# Nanobody variants against a Rhodococcus DUF3263 protein

The starting design was a 126-residue nanobody (VHH) modelled against a largely helical site on the DUF3263 domain-containing protein of Rhodococcus sp. Eu-32. All structures and changes in binding described here were computed, and none was measured.

Target sequence (possibly one domain of the protein): MLAFAKRWHPYGGGSGEDIRVEFGLSVVEFYRRVAALLGDDVLPTKIAAHEVESIRGVCRRRTWLGE

Starting design: QVQLVESGGGSVQAGGSLRLSCAASGNVRSINDMGWFRQAPGKEREGVAALDTRTLSPYYADSVKGRFTVSLDNAKNTVYLQMNSLKPEDTALYYCAADEDVRDPRYRIIILKFYWGQGTQVTVSA

Predicted structure:
């Protein structure tokens, strides 16, 4: 889940179809779970602080819009 | 806690314009985003437009892009929705919404919590 979000956050967070195929989740549920995981202080060291902020922004927008 | 109060709804003919306002009060410093959802009869509530209150970056549903504009008066903690070129399918109850992060320190997770206004009716006749 985090690897997908890291890959796609510069492009608005990836397609709803890819999320459904790979994870079996709706866009809103997927990004709700990503946001929860990013709240963990024990994150993979490969996610820089500016990337965390960008991914959190994607989570909010995709949760608002459902798209 | 945050309180949201909407105003500006009404009836208009197709092609017309309306402007919605939403004033936030309470602990407004914790808010990440402000904006609007809408719900038409028999449909699920859907996001319309919102704005990141720190970067002032707006975002829109595809169905309203180019017709609706969201803006913020930070000094008044008030968000606006300018609705132009209104269509009958824009008819809905429009809710002001805001979100904040709620951290659960026990599980070290972040939950996105939403606050809602009471809604203001927008009716667009053909």
């Amino acid at each position: 889940m985090l690897a997908f979000a890291k890959r796609w956050h510069p492009y608005g967070g990836g397609s709803g179809e890819d999320i459904r195929v790979e994870f079996g989740l709706s866009v809103v549920e997927f990004y709700r779970r990503v946001a929860a995981l990013l709240g963990d202080d024990v994150l993979p060291t490969k996610i820089a602080a500016h990337e965390v902020e960008s991914i959190r922004g994607v989570c909010r927008r995709r949760t608002w819009l459902g798209e | 806690q945050v309180q949201l109060v909407e105003s500006g709804g009404g009836s208009v003919q197709a092609g017309g314009s309306l402007r919605l306002s939403c004033a936030a009060s309470g602990n407004v410093r914790s808010i990440n985003d402000m904006g609007w959802f809408r719900q038409a009869p028999g449909k699920e509530r859907e996001g319309v437009a919102a704005l990141d209150t720190r970067t002032l970056s707006p975002y829109y549903a595809d169905s309203v892009k180019g017709r609706f504009t969201v803006s913020l008066d930070n000094a008044k903690n008030t968000v606006y929705l300018q609705m132009n070129s209104l269509k009958p399918e824009d008819t809905a109850l429009y809710y002001c919404a805001a979100d904040e992060d709620v951290r659960d320190p026990r599980y070290r997770i972040i939950i996105l919590k939403f606050y809602w206004g009471q809604g203001t009716q927008v009716t667009v006749s053909a």

Residues are numbered sequentially along each chain, without an antibody numbering scheme. The target's W64 lay among binder residues D33, F37, A50, Y59, A97, D99 and F114. Binder D33 and D52 formed salt bridges with target R60, and binder D101 paired with target R56. Further along CDR3, binder R103, R108, I109 and I110 met the target between A36 and D41. Each variant was compared with the working design, the best one found up to that point.

## 1. Positions 59 and 112

Mutating Y to W at position 59 and L to S at position 112 gave a much poorer predicted binder. Y59 in CDR2 had rested against target R61, W64 and L65, and L112 in CDR3 against target R60 and T63. The variant could not be placed reliably on the target. The larger ring may have fitted badly, or serine may have removed useful nonpolar surface, but the two effects could not be separated.

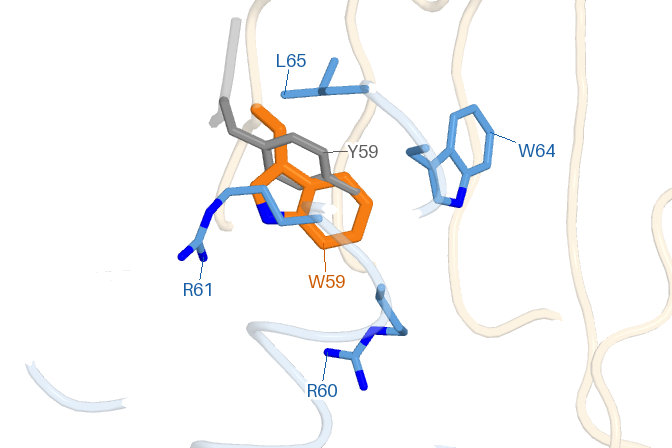
Y to W at position 59 beside target R60, R61, W64 and L65, with the old side chain gray, the new one orange and target residues blue. Each close-up shows one of several predicted models, with close polar atoms joined by dashes; only those that persist from model to model count as bonds in the text.

## 2. Position 98

A to G at position 98 left predicted binding about the same. This CDR3 residue only grazed target W64 with or without its methyl group, which suggests the methyl contributed little. Elsewhere, binder R108 stopped packing against target D40. The mutation was not kept.

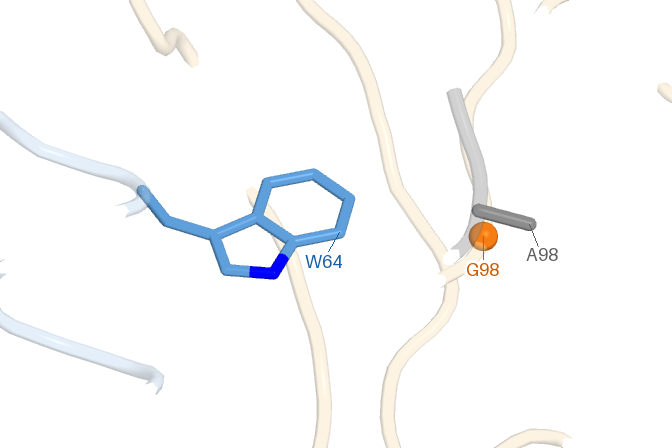
A to G at position 98, with target W64.

## 3. Position 108

With R to S at position 108, the variant performed much like the working design in silico. The CDR3 arginine had lain against target D40 and shared a backbone hydrogen bond with it, whereas serine hydrogen-bonded to target D41. Binder R54 also came near the like-charged target R60. One polar contact may have stood in for another, and arginine stayed.

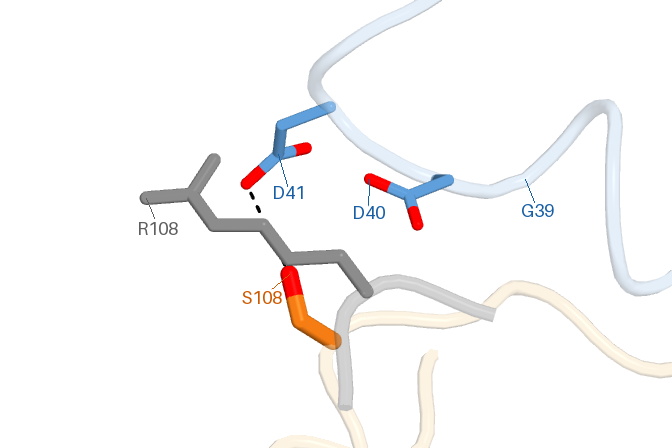
R to S at position 108, near target G39, D40 and D41.

## 4. Position 109

I to Y at position 109 made no appreciable difference to predicted binding. Both side chains at this CDR3 position packed against target A36. An alanine offers little surface, so the larger ring probably had little more to cover. Isoleucine was retained.

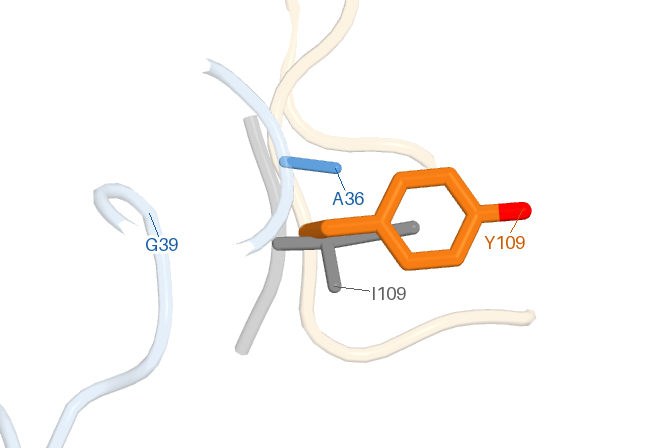
I to Y at position 109, with target A36 and G39.

## 5. Position 108

Changing R to K at position 108 was neutral in silico and was not adopted. Lysine preserved the positive charge and the backbone hydrogen bond to target D40, but lacked arginine's packing there. As with serine, the side chain appeared to matter little.

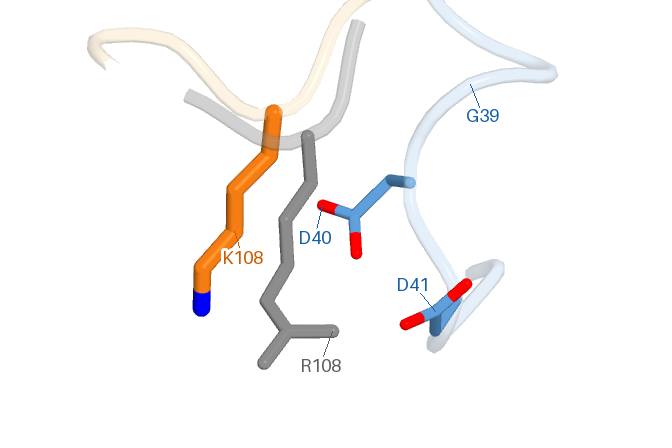
R to K at position 108, alongside target G39, D40 and D41.

## 6. Positions 59 and 109

Y to L at position 59, combined with I to F at position 109, was predicted to weaken binding greatly. No dependable pose emerged to show what replaced the contacts of Y59 with target R61, W64 and L65, or of I109 with target A36. Since position 109 had already accepted an aromatic ring, suspicion fell on the loss of Y59, although neither mutation was tested alone.

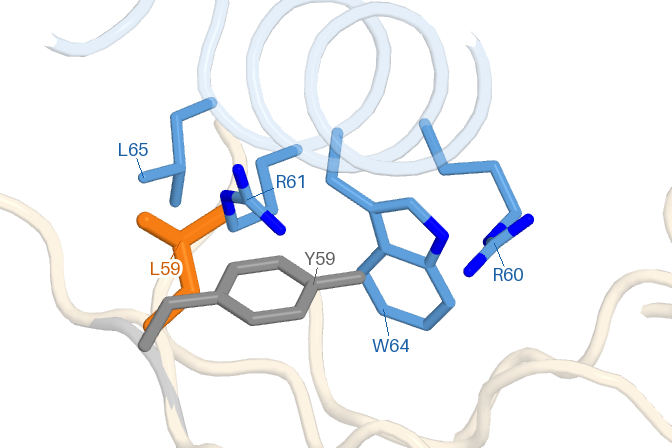
Y to L at position 59, with the variant laid onto the earlier design's pose beside target R60, R61, W64 and L65.

## 7. Positions 34 and 103

The variant carrying M to L at position 34 and R to Y at position 103 was about level with the working design in silico. Position 34 in CDR1 only brushed target W64, before and after. In CDR3, R103 had hydrogen-bonded to the backbone of target G39 and formed a salt bridge with target D41, while tyrosine made only glancing contact with G39. Binder R54 approached target R60, and binder R108 lost its packing on target D40. The contacts did not explain why these losses cost so little, and the pair was set aside.

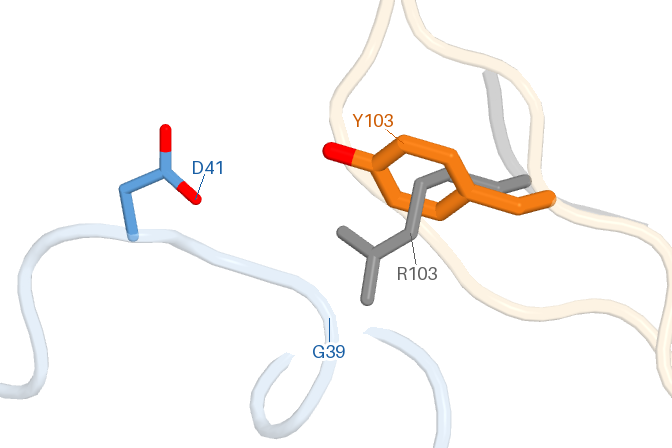
R to Y at position 103, with target G39 and D41.

## 8. Positions 59 and 109

Y to Q at position 59 with I to L at position 109 underperformed badly in silico. The modelled pose was too uncertain to read contacts from. Leucine is a conservative replacement for the isoleucine on target A36, whereas glutamine removes the flat ring that lay against target R61, W64 and L65. Losing Y59 was thus the likelier cause, though still not an isolated one.

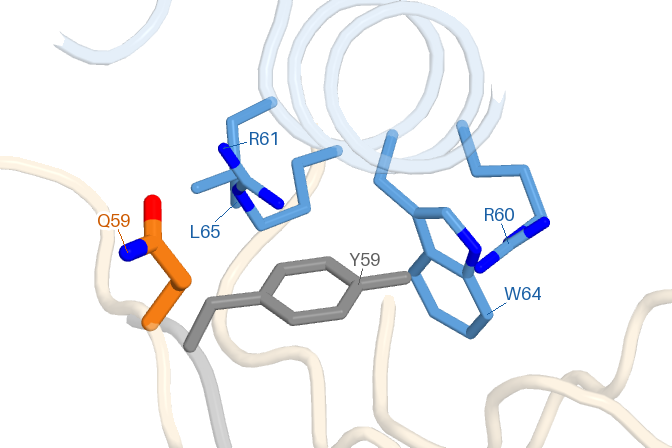
Y to Q at position 59, near target R60, R61, W64 and L65.

## 9. Position 33

D to Y at position 33 produced neither a better nor a poorer predicted binder. In CDR1, tyrosine gave up aspartate's salt bridge with target R60, kept the packing on R60 and W64, and reached R61. Binder D99 and D101 now paired with R60 while binder D52 let go, and binder Y59 lost contact with target W64 and L65. Gains and losses may have cancelled, and aspartate stayed.

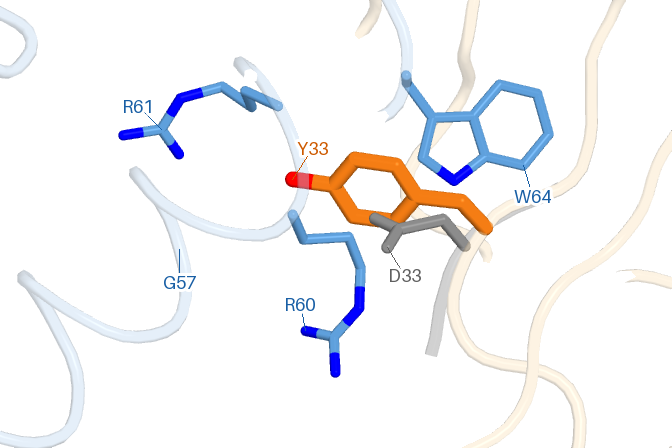
D to Y at position 33, with target G57, R60, R61 and W64.

## 10. Position 103

Predicted binding held steady after R to E at position 103. Glutamate made no lasting target contact in place of arginine's bonds to G39 and D41, and binder R108 and I109 lost their packing on target D40 and A36. Tolerance of a charge reversal suggested that arginine's bonds at this edge contributed little. The mutation was not carried forward.

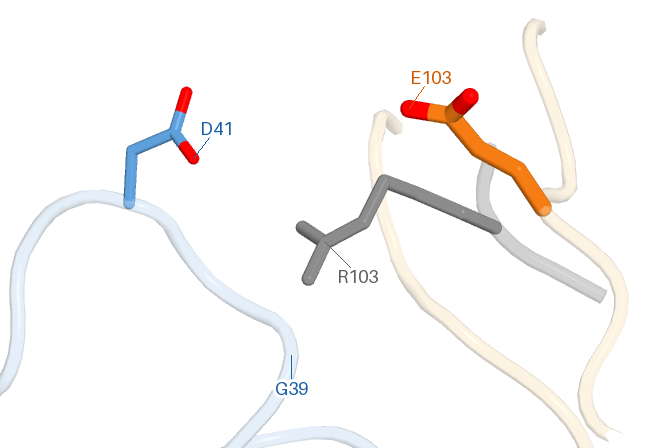
R to E at position 103, shown with target G39 and D41.

## 11. Position 110

I to L at position 110 had no clear effect on predicted binding. This CDR3 isoleucine had touched target G39 and R56. Leucine, branched differently, kept only G39, and binder R108 no longer packed on target D40. Either aliphatic shape seemed adequate, and isoleucine remained.

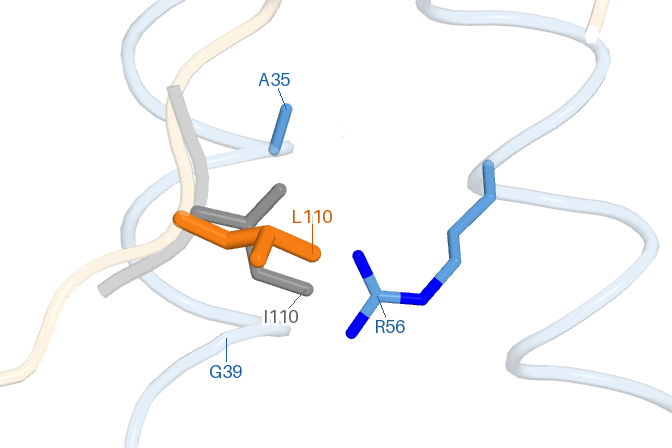
I to L at position 110, with target A35, G39 and R56.

## 12. Position 52

Mutating D to E at position 52 gave a comparable predicted binder. The longer CDR2 acid kept the salt bridge with target R60 and extended it to R61, while binder R108 lost its packing on target D40. The added pairing may have been offset by the cost of ordering a more flexible side chain. The working design did not change.

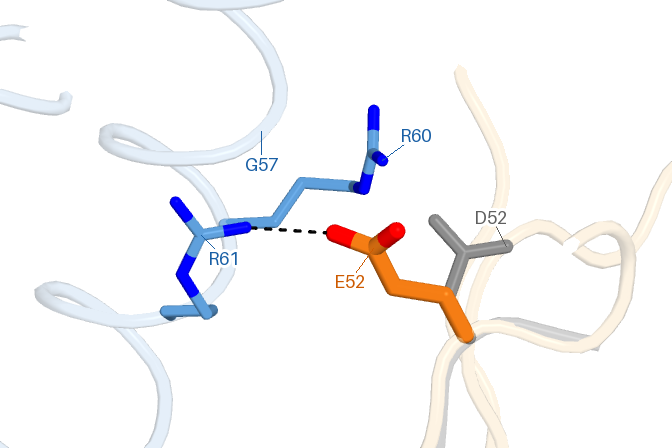
D to E at position 52, near target G57, R60 and R61.

## 13. Position 101

D to E at position 101 was predicted to strengthen binding. The CDR3 aspartate had paired only with target R56. Glutamate, longer by a methylene group, bridged R56 and R60 and also packed against R60. These arginines are a helical turn apart, and the extra reach plausibly let one acid serve both. The gain came even though binder D99 lost its hydrogen bond to target W64 and binder R54 moved near target R60. This variant became the working design.

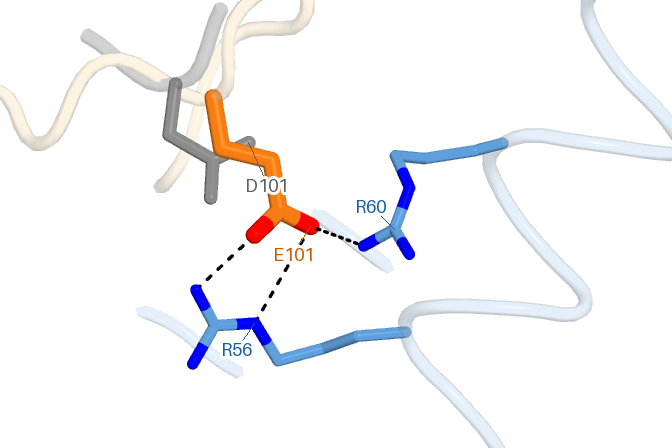
D to E at position 101, with target R56 and R60.

## 14. Positions 34 and 103

M to L at position 34 and R to Y at position 103, now made alongside E101, outperformed the working design in silico. Position 34 still only skimmed target W64. Tyrosine dropped arginine's hydrogen bond to target G39 but kept the packing there. Binder A49 gained a backbone hydrogen bond to W64, and binder R54 moved away from target R60.

In this background R103 had no salt bridge with target D41 to lose, and the pair relieved a like-charge approach where it had earlier introduced one. That may explain the difference from variant 7. Both mutations were kept, and neither could be credited alone.

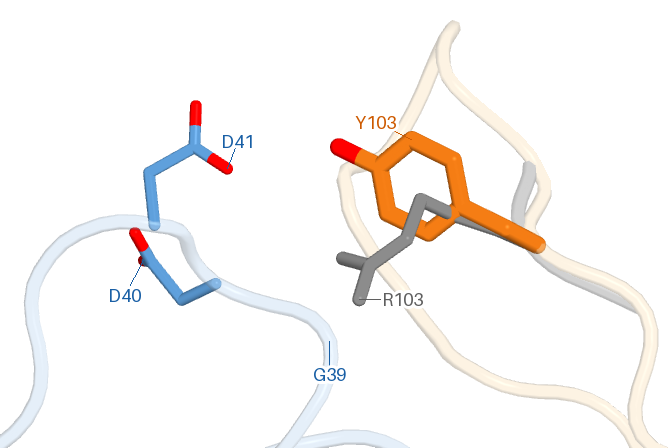
R to Y at position 103, beside target G39, D40 and D41.

## 15. Position 108

R to S at position 108 left the updated working design essentially unchanged in predicted binding. Serine made the same backbone hydrogen bond to target D40 as arginine. Such a bond needs no particular side chain, which fitted the earlier results here. Arginine was retained.

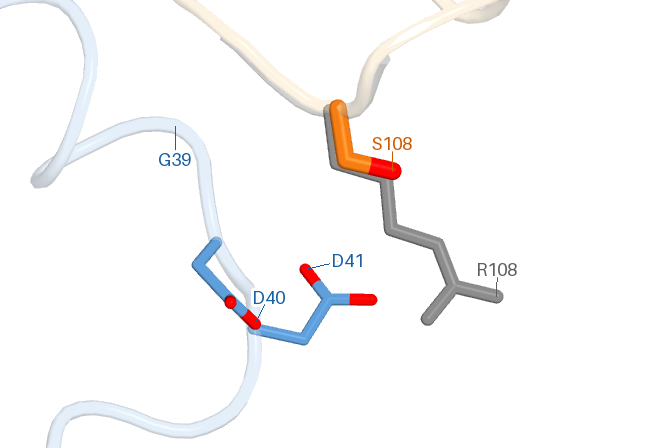
R to S at position 108, with target G39, D40 and D41.

## 16. Position 114

A variant with F to M at position 114 roughly matched the working design in silico. The CDR3 phenylalanine had packed against target T63 and W64, while methionine scarcely reached W64. The contacts did not show why this loss was tolerated, though other residues around the tryptophan may have sufficed. Phenylalanine stayed.

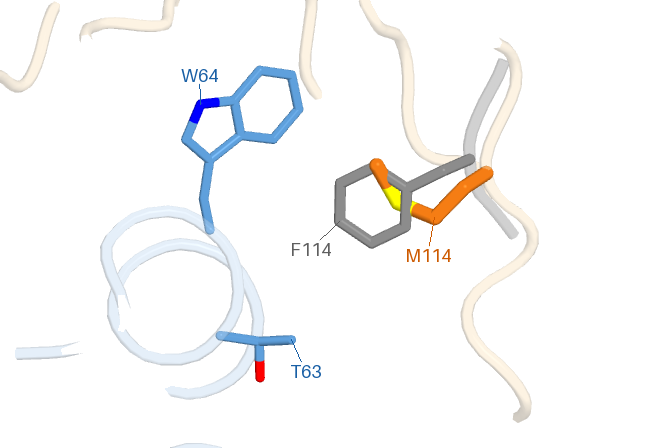
F to M at position 114, with target T63 and W64.

## 17. Position 99

D to L at position 99 gave a better predicted binder. The CDR3 aspartate had been lying against target W64 without its original hydrogen bond, and leucine packed on both W64 and R60. A nonpolar side chain probably suited the indole ring and the arginine's aliphatic stem better than an unpaired charge did.

Further along the loop, binder I110 and L112 gained backbone hydrogen bonds with target A36 and R32, respectively, and L112 traded packing on target R60 for A35. Binder D62 lost a backbone hydrogen bond to target E67. The mutation joined the working design.

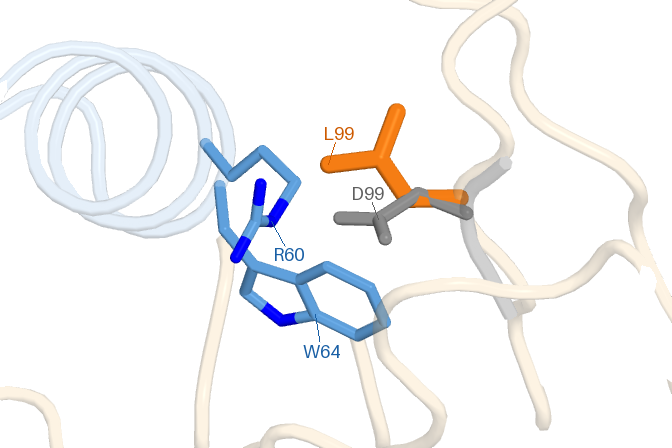
D to L at position 99, with target R60 and W64.

## 18. Position 101

E to V at position 101 was predicted to weaken binding. Valine still touched target R60, but lost the packing on R56 and the salt bridges to both arginines. Binder I110 shifted from target R56 to A35, binder L112 lost its hydrogen bond to target R32, and binder D62 regained its bond to target E67. Together with the aspartate result, this suggested that the position needed both negative charge and reach. Glutamate was kept.

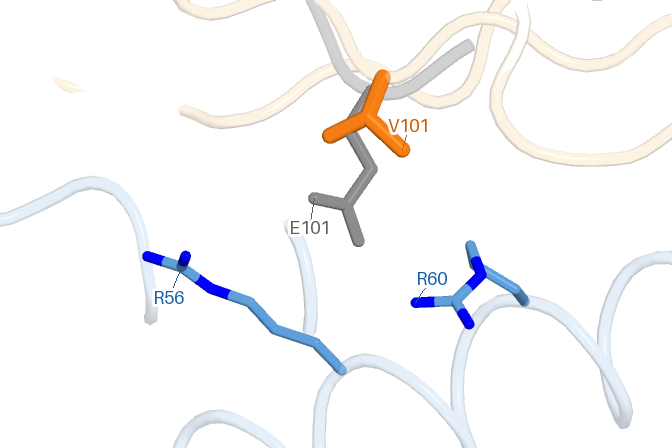
E to V at position 101, near target R56 and R60.

## The final design

The best design was variant 17, which combined M to L at position 34, D to L at position 99, D to E at position 101 and R to Y at position 103. It was a far better predicted binder than the starting design, and its interface was modelled with confidence.

Final design: QVQLVESGGGSVQAGGSLRLSCAASGNVRSINDLGWFRQAPGKEREGVAALDTRTLSPYYADSVKGRFTVSLDNAKNTVYLQMNSLKPEDTALYYCAALEEVYDPRYRIIILKFYWGQGTQVTVSA

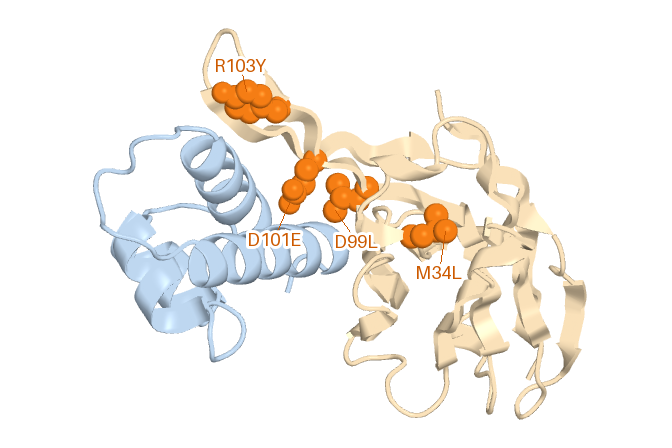
The whole final complex, with the target pale blue, the binder pale orange and the side chains that differ from the start as orange spheres.

## What the predictions favored

The predictions favored a largely nonpolar enclosure for target W64, with acids nearby for target R56 and R60. At binder position 99 they preferred leucine to aspartate. At position 101 they preferred glutamate, which spanned both arginines, while binder D33 and D52 also paired with R60. Binder Y59, against target R61, W64 and L65, looked safest left alone. Every variant replacing it lost a reliable pose, although each carried a second mutation.

Binder I110 and L112 supplied aliphatic packing and backbone hydrogen bonds to the target helix running from R32 to G39. L34 and Y103 helped only as a tested pair, and only once E101 was present. Binder positions 108 and 109 tolerated different side chains, and salt bridges to target D41 appeared dispensable. The changes to avoid, by these predictions, were stripping the charge from position 101, leaving an unpaired acid against target W64 and, less certainly, replacing binder Y59 or putting a small polar residue at position 112.